The surface covered here takes in a strand near the start of the target's chain and several loops dotted with proline and arginine. It belongs to a PAS domain-containing protein from Conexibacter, and the sequence may be just one domain of that protein.

Target: MSSSRAHLQLVPSTAEAARPHRWFCGRCGSPSPHGHVPPPFSRGCETCGLGILVEAPADLAPAPGDAFLLVDRTLAVQTLSDAAAQLLGVDAAAAVGRPVAELLCAADAEAPGAEPLGAAIMHAAGGEDEPLHVTVRPADVFGVRMRLRVGACGPPRAALLVVE

The starting design, an 87-residue minibinder: HRILNYRLHLYLPNEDGVRKDYTVLAEAPEDMSIDEILDQALEFVADRFGDDGGTYWVYAAIDLIEDGIVVGQVLKVKRFTVTRRHR

The predicted pose of the binder on its target:
């Protein structure tokens, strides 16, 4: 319709451009066999057959067997690893699409006004590059506490939550 | 009449594994299509390639931002070819 132009502004490049990244399966954590970038339209995981390859900084990315989740900017679970499903006592397939708060709470979830898990997820899924750490528990278990590292992954952009 | 705010995260690897990675903020009329916004953003960042002309795969995440919050996202995958600039 219009031949108008958008007003464009480049976000300045930072030292994060030197940070190593790797592709891995968002379901099982297996590293991509393709090295840097999967071939176009070949992002299916050949190891588990269930996941899609995503990218994250190498120091954030999970190892195979780690407990981790991907959560989108609506706070819905996109996927979780088998280790996370076992840890949380849920069926991995049934967890997809559920609000993350049904599965995980911040350890101080009963503190008034605080929502550090949701804030960390929004920070990561909103495209902020700095990872955050949050102490959490399974929503239905009071005596278990875990530290998560939370950072960005994609595409599509999501929050990667890895149990440490 | 209304101006919408977008954030585009552009991953531009080529077949040799070289990656160019840009984040672009865009203010665009509400009737401008996402494809046009993406094309303008790609031309904008292409000016920064220097002698790195070539063909790239573009993985683009285009976020619609309202009041500082991502309220929508569109994903695009396309081929993008840059010829060298000599003028």
């Amino acid at each position: 319709m219009s031949s108008s132009r958008a007003h464009l502004q480049l976000v300045p490049s930072t030292a994060e451009a030197a940070r190593p990244h790797r592709w891995f399966c968002g379901r099982c954590g297996s590293p991509s066999p393709h090295g840097h970038v999967p071939p176009p339209f070949s992002r299916g995981c050949e190891t588990c057959g269930l996941g899609i390859l995503v990218e994250a900084p190498a120091d954030l990315a999970p190892a195979p067997g780690d407990a981790f989740l991907l959560v989108d900017r609506t706070l819905a679970v996109q996927t979780l690893s088998d280790a996370a499903a076992q840890l949380l006592g849920v069926d991995a397939a049934a967890a997809v699409g559920r609000p993350v708060a049904e599965l995980l709470c911040a350890a101080d979830a009963e503190a008034p006004g605080a929502e550090p898990l949701g804030a960390a997820i929004m920070h990561a899924a909103g495209g902020e590059d700095e990872p955050l750490h949050v102490t959490v528990r399974p929503a239905d278990v009071f005596g278990v506490r875990m530290r998560l590292r939370v950072g960005a992954c994609g595409p599509p952009r999501a929050a990667l939550l890895v149990v440490e | 009449h209304r101006i919408l705010n977008y954030r585009l995260h552009l991953y531009l690897p080529n077949e040799d594994g070289v990656r160019k990675d840009y984040t672009v903020l865009a203010e665009a009329p509400e009737d401008m299509s996402i494809d046009e916004i993406l094309d303008q953003a790609l031309e904008f960042v292409a000016d920064r390639f220097g002698d790195d002309g070539g063909t790239y795969w573009v993985y683009a995440a285009i976020d619609l931002i309202e009041d500082g919050i991502v309220v929508g996202q569109v994903l695009k995958v396309k081929r993008f070819t840059v010829t060298r600039r000599h003028r």

All structures and binding effects below are computed rather than measured, and they may be mistaken. Every change is to the binder, and each trial is compared with the parent, the best design so far. The starting design has no reliable placement on the target, so its residues have no contacts to assign.

Trial 1 makes Y22M, T23E and A26Q in the second strand, plus Q40F in the first helix. It ranks worse. The binder still finds no settled position, leaving no contacts to explain the drop.

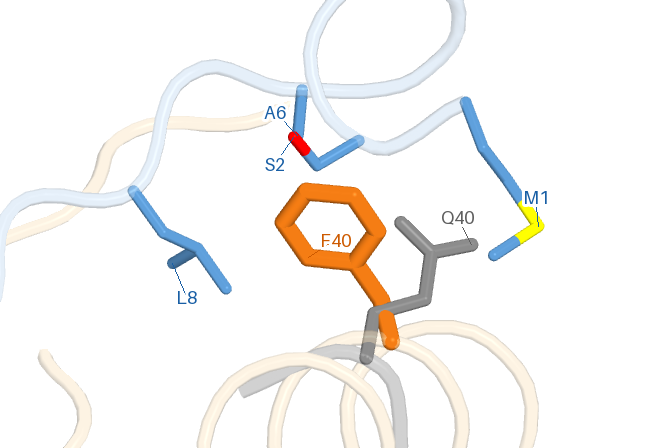
Q40F near target Ala6 and Leu8, with the old binder overlaid on the new pose; old side chains are gray, new ones orange and target residues blue. These views use one predicted model apiece and draw its polar contacts as dashes; the text goes by what most predictions agree on, which may be fewer bonds.

Trial 2 combines Y22R and A26D in the same strand with M32G in a loop and R48K in the helix. Predicted binding is reduced, and the placement remains uncertain.

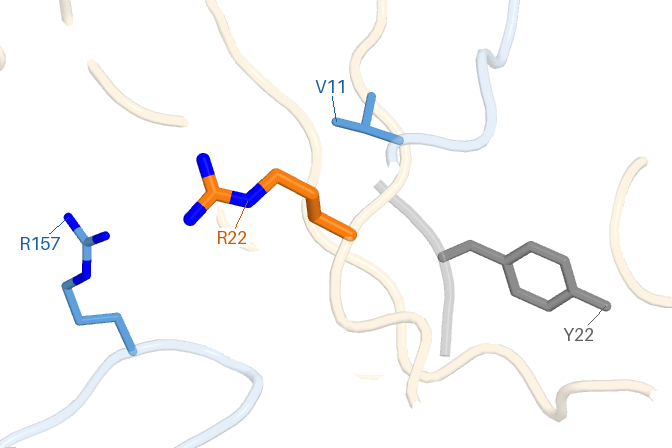
Y22R near target Val11 and Arg157, with the old binder overlaid on the new pose.

Trial 3 brings Y11K to the first strand, R19N to a loop, and L25I and A26F to the second strand. This set is predicted to weaken binding, with no dependable interface to show why.

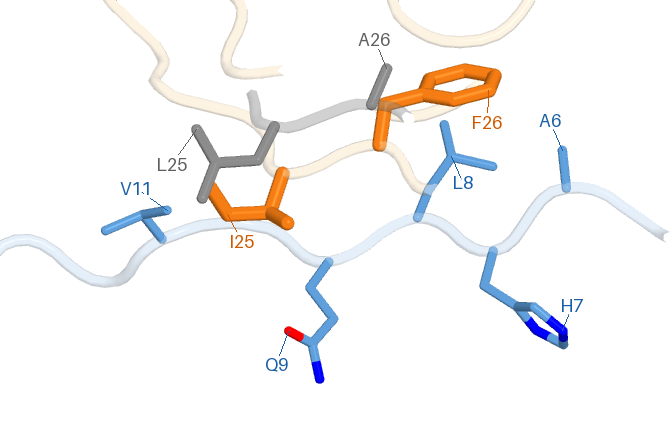
L25I and A26F beside target His7, Leu8, Gln9 and Val11.

Trial 4 spreads R7H, H9L, Y22M and V70S across three strands. Predicted binding is essentially unchanged, so the starting design stays the parent.

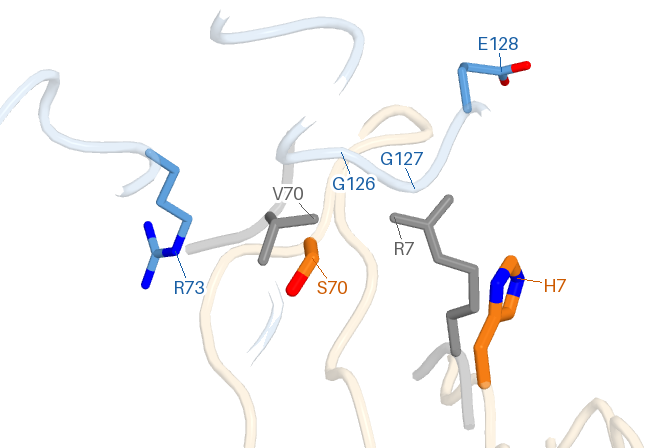
V70S and R7H near target Arg73, Gly126, Gly127 and Glu128.

Trial 5 is T23I alone, trading a strand residue's hydroxyl for more hydrocarbon. It ranks about the same. Added hydrophobicity here is apparently not enough to seat the binder.

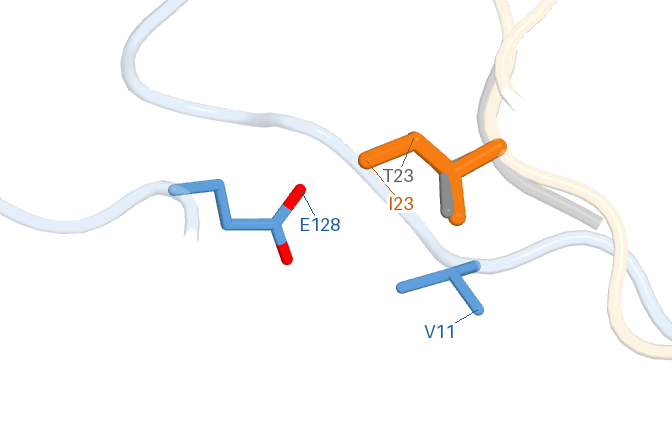
T23I near target Val11 and Glu128.

Trial 6 alters three consecutive strand residues with L25P, A26G and E27D, and adds A41E in the helix. The result is predicted to bind worse. Proline and glycine both tend to disrupt strands, a plausible cause that no contacts can confirm.

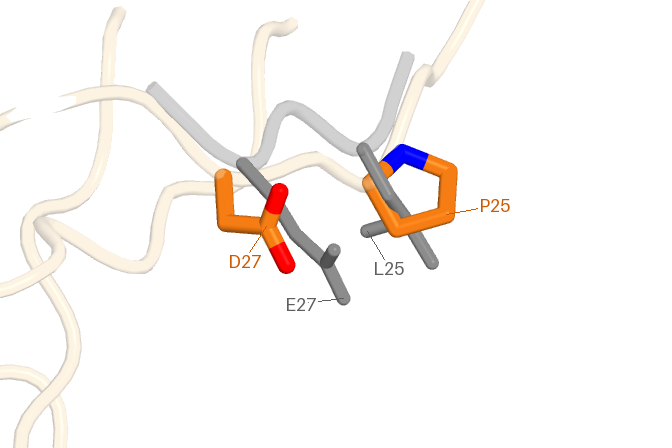
L25P and E27D, with the old binder overlaid on the new pose and no target residue near enough to draw.

Trial 7 joins A41E and F44Y in the helix to E27L and Q73M in the strands. It ranks worse, and the binder's position is still unresolved.

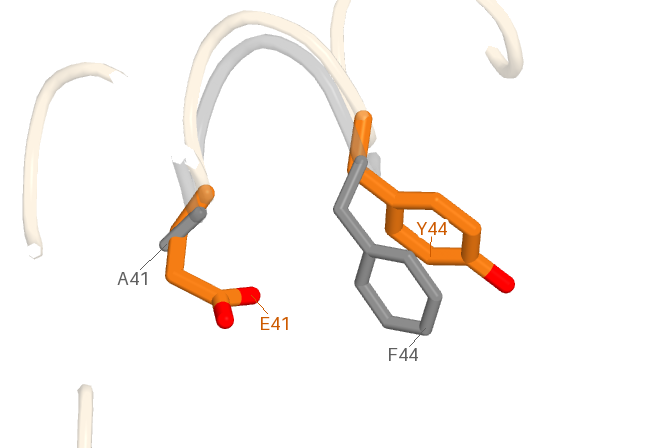
F44Y and A41E, with the old binder overlaid on the new pose and no target residue within drawing range.

Trial 8 puts tyrosines into a strand and the helix with E27Y and A41Y, alongside the loop changes P13A and M32V. Predicted binding falls, again without a trustworthy pose to interpret.

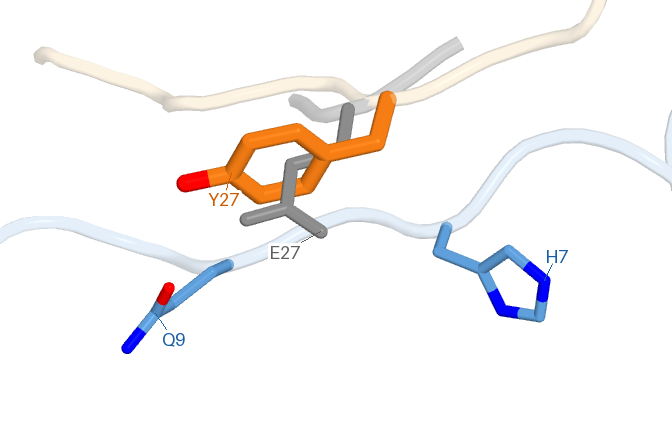
E27Y beside target His7 and Gln9.

Trial 9 makes P13S in a loop, Q40E in the helix, and W57Y and L75F in the third and fourth strands. The ranking hardly moves, and none of these is kept.

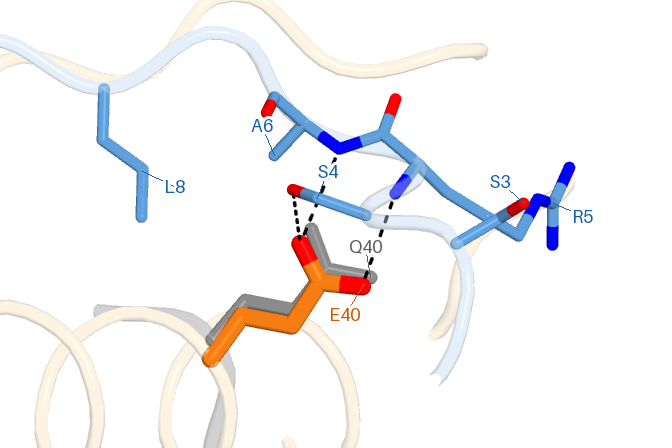
Q40E near target Ser4, Arg5, Ala6 and Leu8.

Trial 10 is F44W, enlarging an aromatic side chain in the helix that has no assignable contacts. Predicted binding is improved, and this becomes the parent. The binder now has a defined position, with its Trp44 lying against target Leu8, Gln9 and Leu10. The broad indole probably covers this largely nonpolar stretch more fully than a single ring can, giving the binder an anchor.

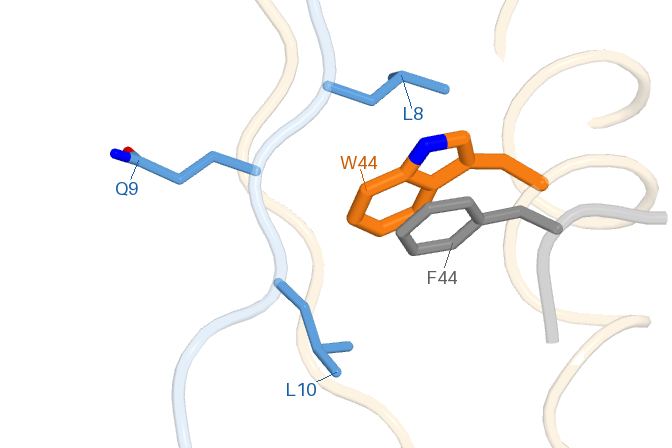
F44W with target Leu8, Gln9 and Leu10.

Trial 11 makes D21F in the second strand, where the parent's aspartate forms a salt bridge with target Arg157. The change is predicted to destabilize the complex. The binder loses its defined position, suggesting that the charge pair helps hold it in place.

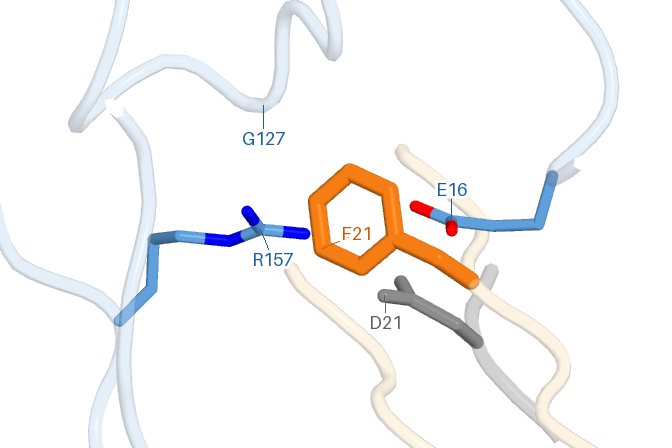
D21F near target Glu16, Gly127 and Arg157.

Trial 12 combines H9D, G50M, D63E and F80L. In the parent, His9 of the first strand hydrogen-bonds to target Arg157 and rests against it, while Asp63 of the third strand touches target Arg73 and forms a salt bridge with it. Binder Gly50 and Phe80 make no consistent contact.

The design ranks far better, and all four changes carry forward. Its Asp9 now forms a salt bridge with target Arg157, Glu63 keeps the bridge to Arg73, and Met50 and Leu80 stay out of steady contact. Binder Arg7 comes to rest on target Arg73, though close to the like charge of Arg157. Binder Tyr11 meets target Gly154, and binder Arg48 leaves target Leu10. A better fit of acids to arginines is the likely explanation, but this trial cannot divide the credit.

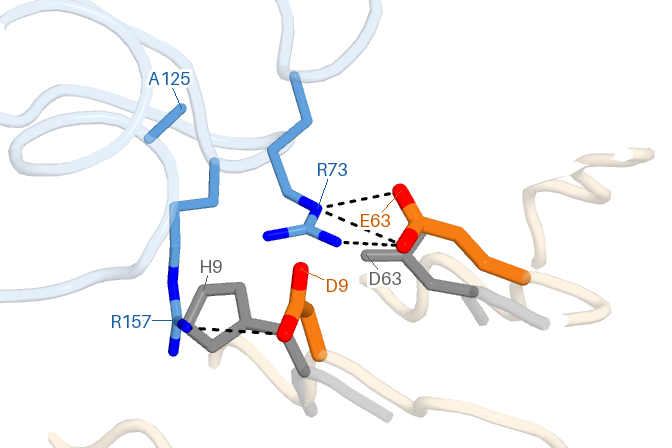
H9D and D63E with target Arg73 and Arg157.

Trial 13 applies D21F to the new parent, whose Asp21 lies against target Arg157 and pairs with its charge. Predicted binding is sharply reduced. The phenylalanine still touches the arginine, but the salt bridge is gone, and binder Asp9 loses its hold on Arg157 too. Binder Arg19 ends up near that positive charge, while binder Tyr59 gains a hydrogen bond to the backbone of target Pro38. Both tests of D21F suggest that ring packing cannot replace the charge here.

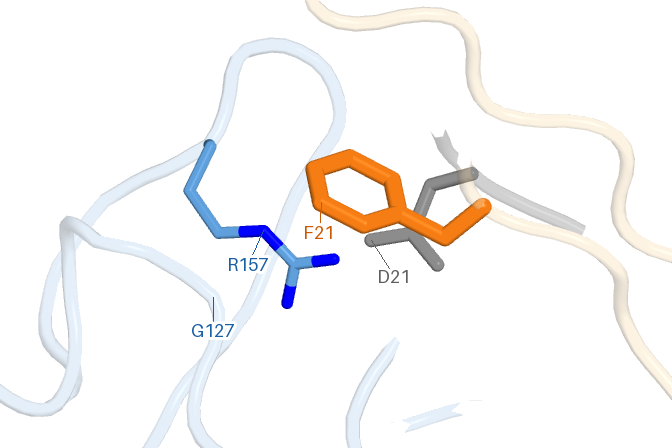
D21F with target Gly127 and Arg157.

Trial 14 makes E15A, E27D, F49Y and A61T. The parent's Glu15, in a loop, grazes target Val37, and its Glu27 shares a backbone hydrogen bond with target His7. Its helical Phe49 rests on target Leu10, and Ala61 in the third strand has no lasting contact.

Together the changes are predicted to strengthen binding, and all join the parent. The first three positions keep the same contacts, binder Thr61 brushes target Pro156, and binder Tyr11 gains contact with target Arg157. Such small differences do not clearly account for the gain.

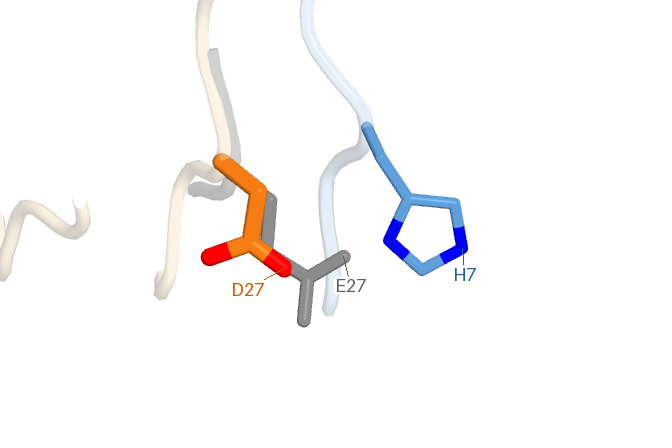
E27D beside target His7.

Trial 15 makes E63D, shortening the binder acid that pairs with target Arg73. It ranks far worse. Yet the salt bridge survives, and new contacts appear: binder Asp9 also pairs with Arg73, Tyr11 hydrogen-bonds to the backbone of target Gly154, and Ala28 leans on target Ala6. The contacts alone do not explain the loss. Perhaps glutamate's extra reach lets the bridge form without shifting the rest of the interface.

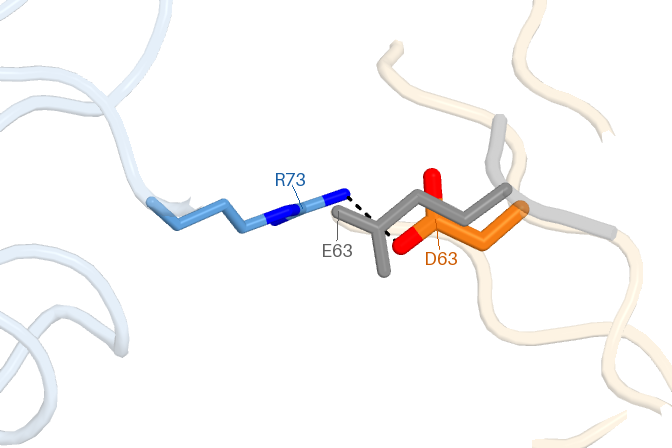
E63D with target Arg73.

Trial 16 combines L10F, A28G, A41T and E63R. Binder Leu10, Ala28 and Ala41 only skim target Arg157, Ala6 and Leu8, respectively, whereas Glu63 holds the bridge to Arg73. The design is predicted to bind much worse and has no reliable pose. Facing one arginine with another is a likely cause, although the other changes may contribute.

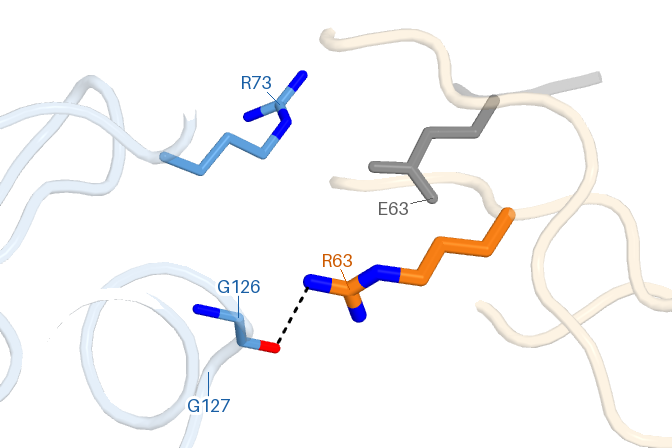
E63R near target Arg73, Gly126 and Gly127.

Trial 17 makes T23F, A41L, W44Q and Y59W. The parent's Thr23 touches target Val11, bonds to it backbone to backbone, and hydrogen-bonds to Arg157. Its Ala41 grazes target Leu8, its Trp44 covers Leu8 through Leu10, and its Tyr59, in the third strand, sits against target Pro40, Arg43 and Pro155.

Predicted binding drops steeply, and the binder's placement becomes uncertain. Losing the tryptophan anchor fits the earlier result at position 44, but the threonine hydroxyl goes too, and no one change can be blamed.

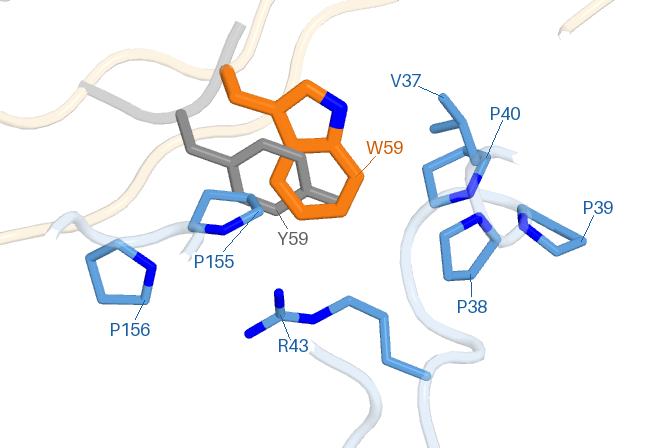
Y59W near target Pro38, Pro40, Arg43 and Pro155.

The best design overall comes from trial 14. It ranks far better than the start and has a confidently predicted interface, carrying H9D, E15A, E27D, F44W, F49Y, G50M, A61T, D63E and F80L.

Final design: HRILNYRLDLYLPNADGVRKDYTVLADAPEDMSIDEILDQALEWVADRYMDDGGTYWVYATIELIEDGIVVGQVLKVKRLTVTRRHR

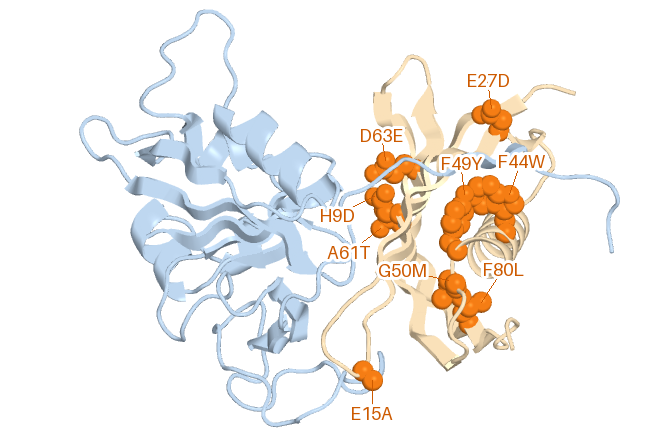
The whole final complex, with the target pale blue, the binder pale orange, and side chains that differ from the start as orange spheres.

The predictions favor a binder that pairs a strand with the target's N-terminal strand and covers the leucines beside it. Binder residues 23, 25 and 27 make backbone hydrogen bonds to target Val11, Gln9 and His7. Tryptophan at binder position 44 is the best-supported nonpolar anchor, with Tyr22, Val24 and Tyr49 also covering target Leu8 and Leu10. Binder Tyr11, Trp57 and Tyr59 lay aromatic rings against the target's proline-rich loops, though none was tested alone.

The target's arginines call for acids: aspartates at binder positions 9 and 21 for Arg157, with the firmer evidence at 21, and glutamate at 63 for Arg73. The predictions argue against swapping the acid at 21 for a ring or shortening the one at 63. Less directly, they also discourage a positive charge at 63, a smaller polar side chain at 44, and proline or glycine in the pairing strand.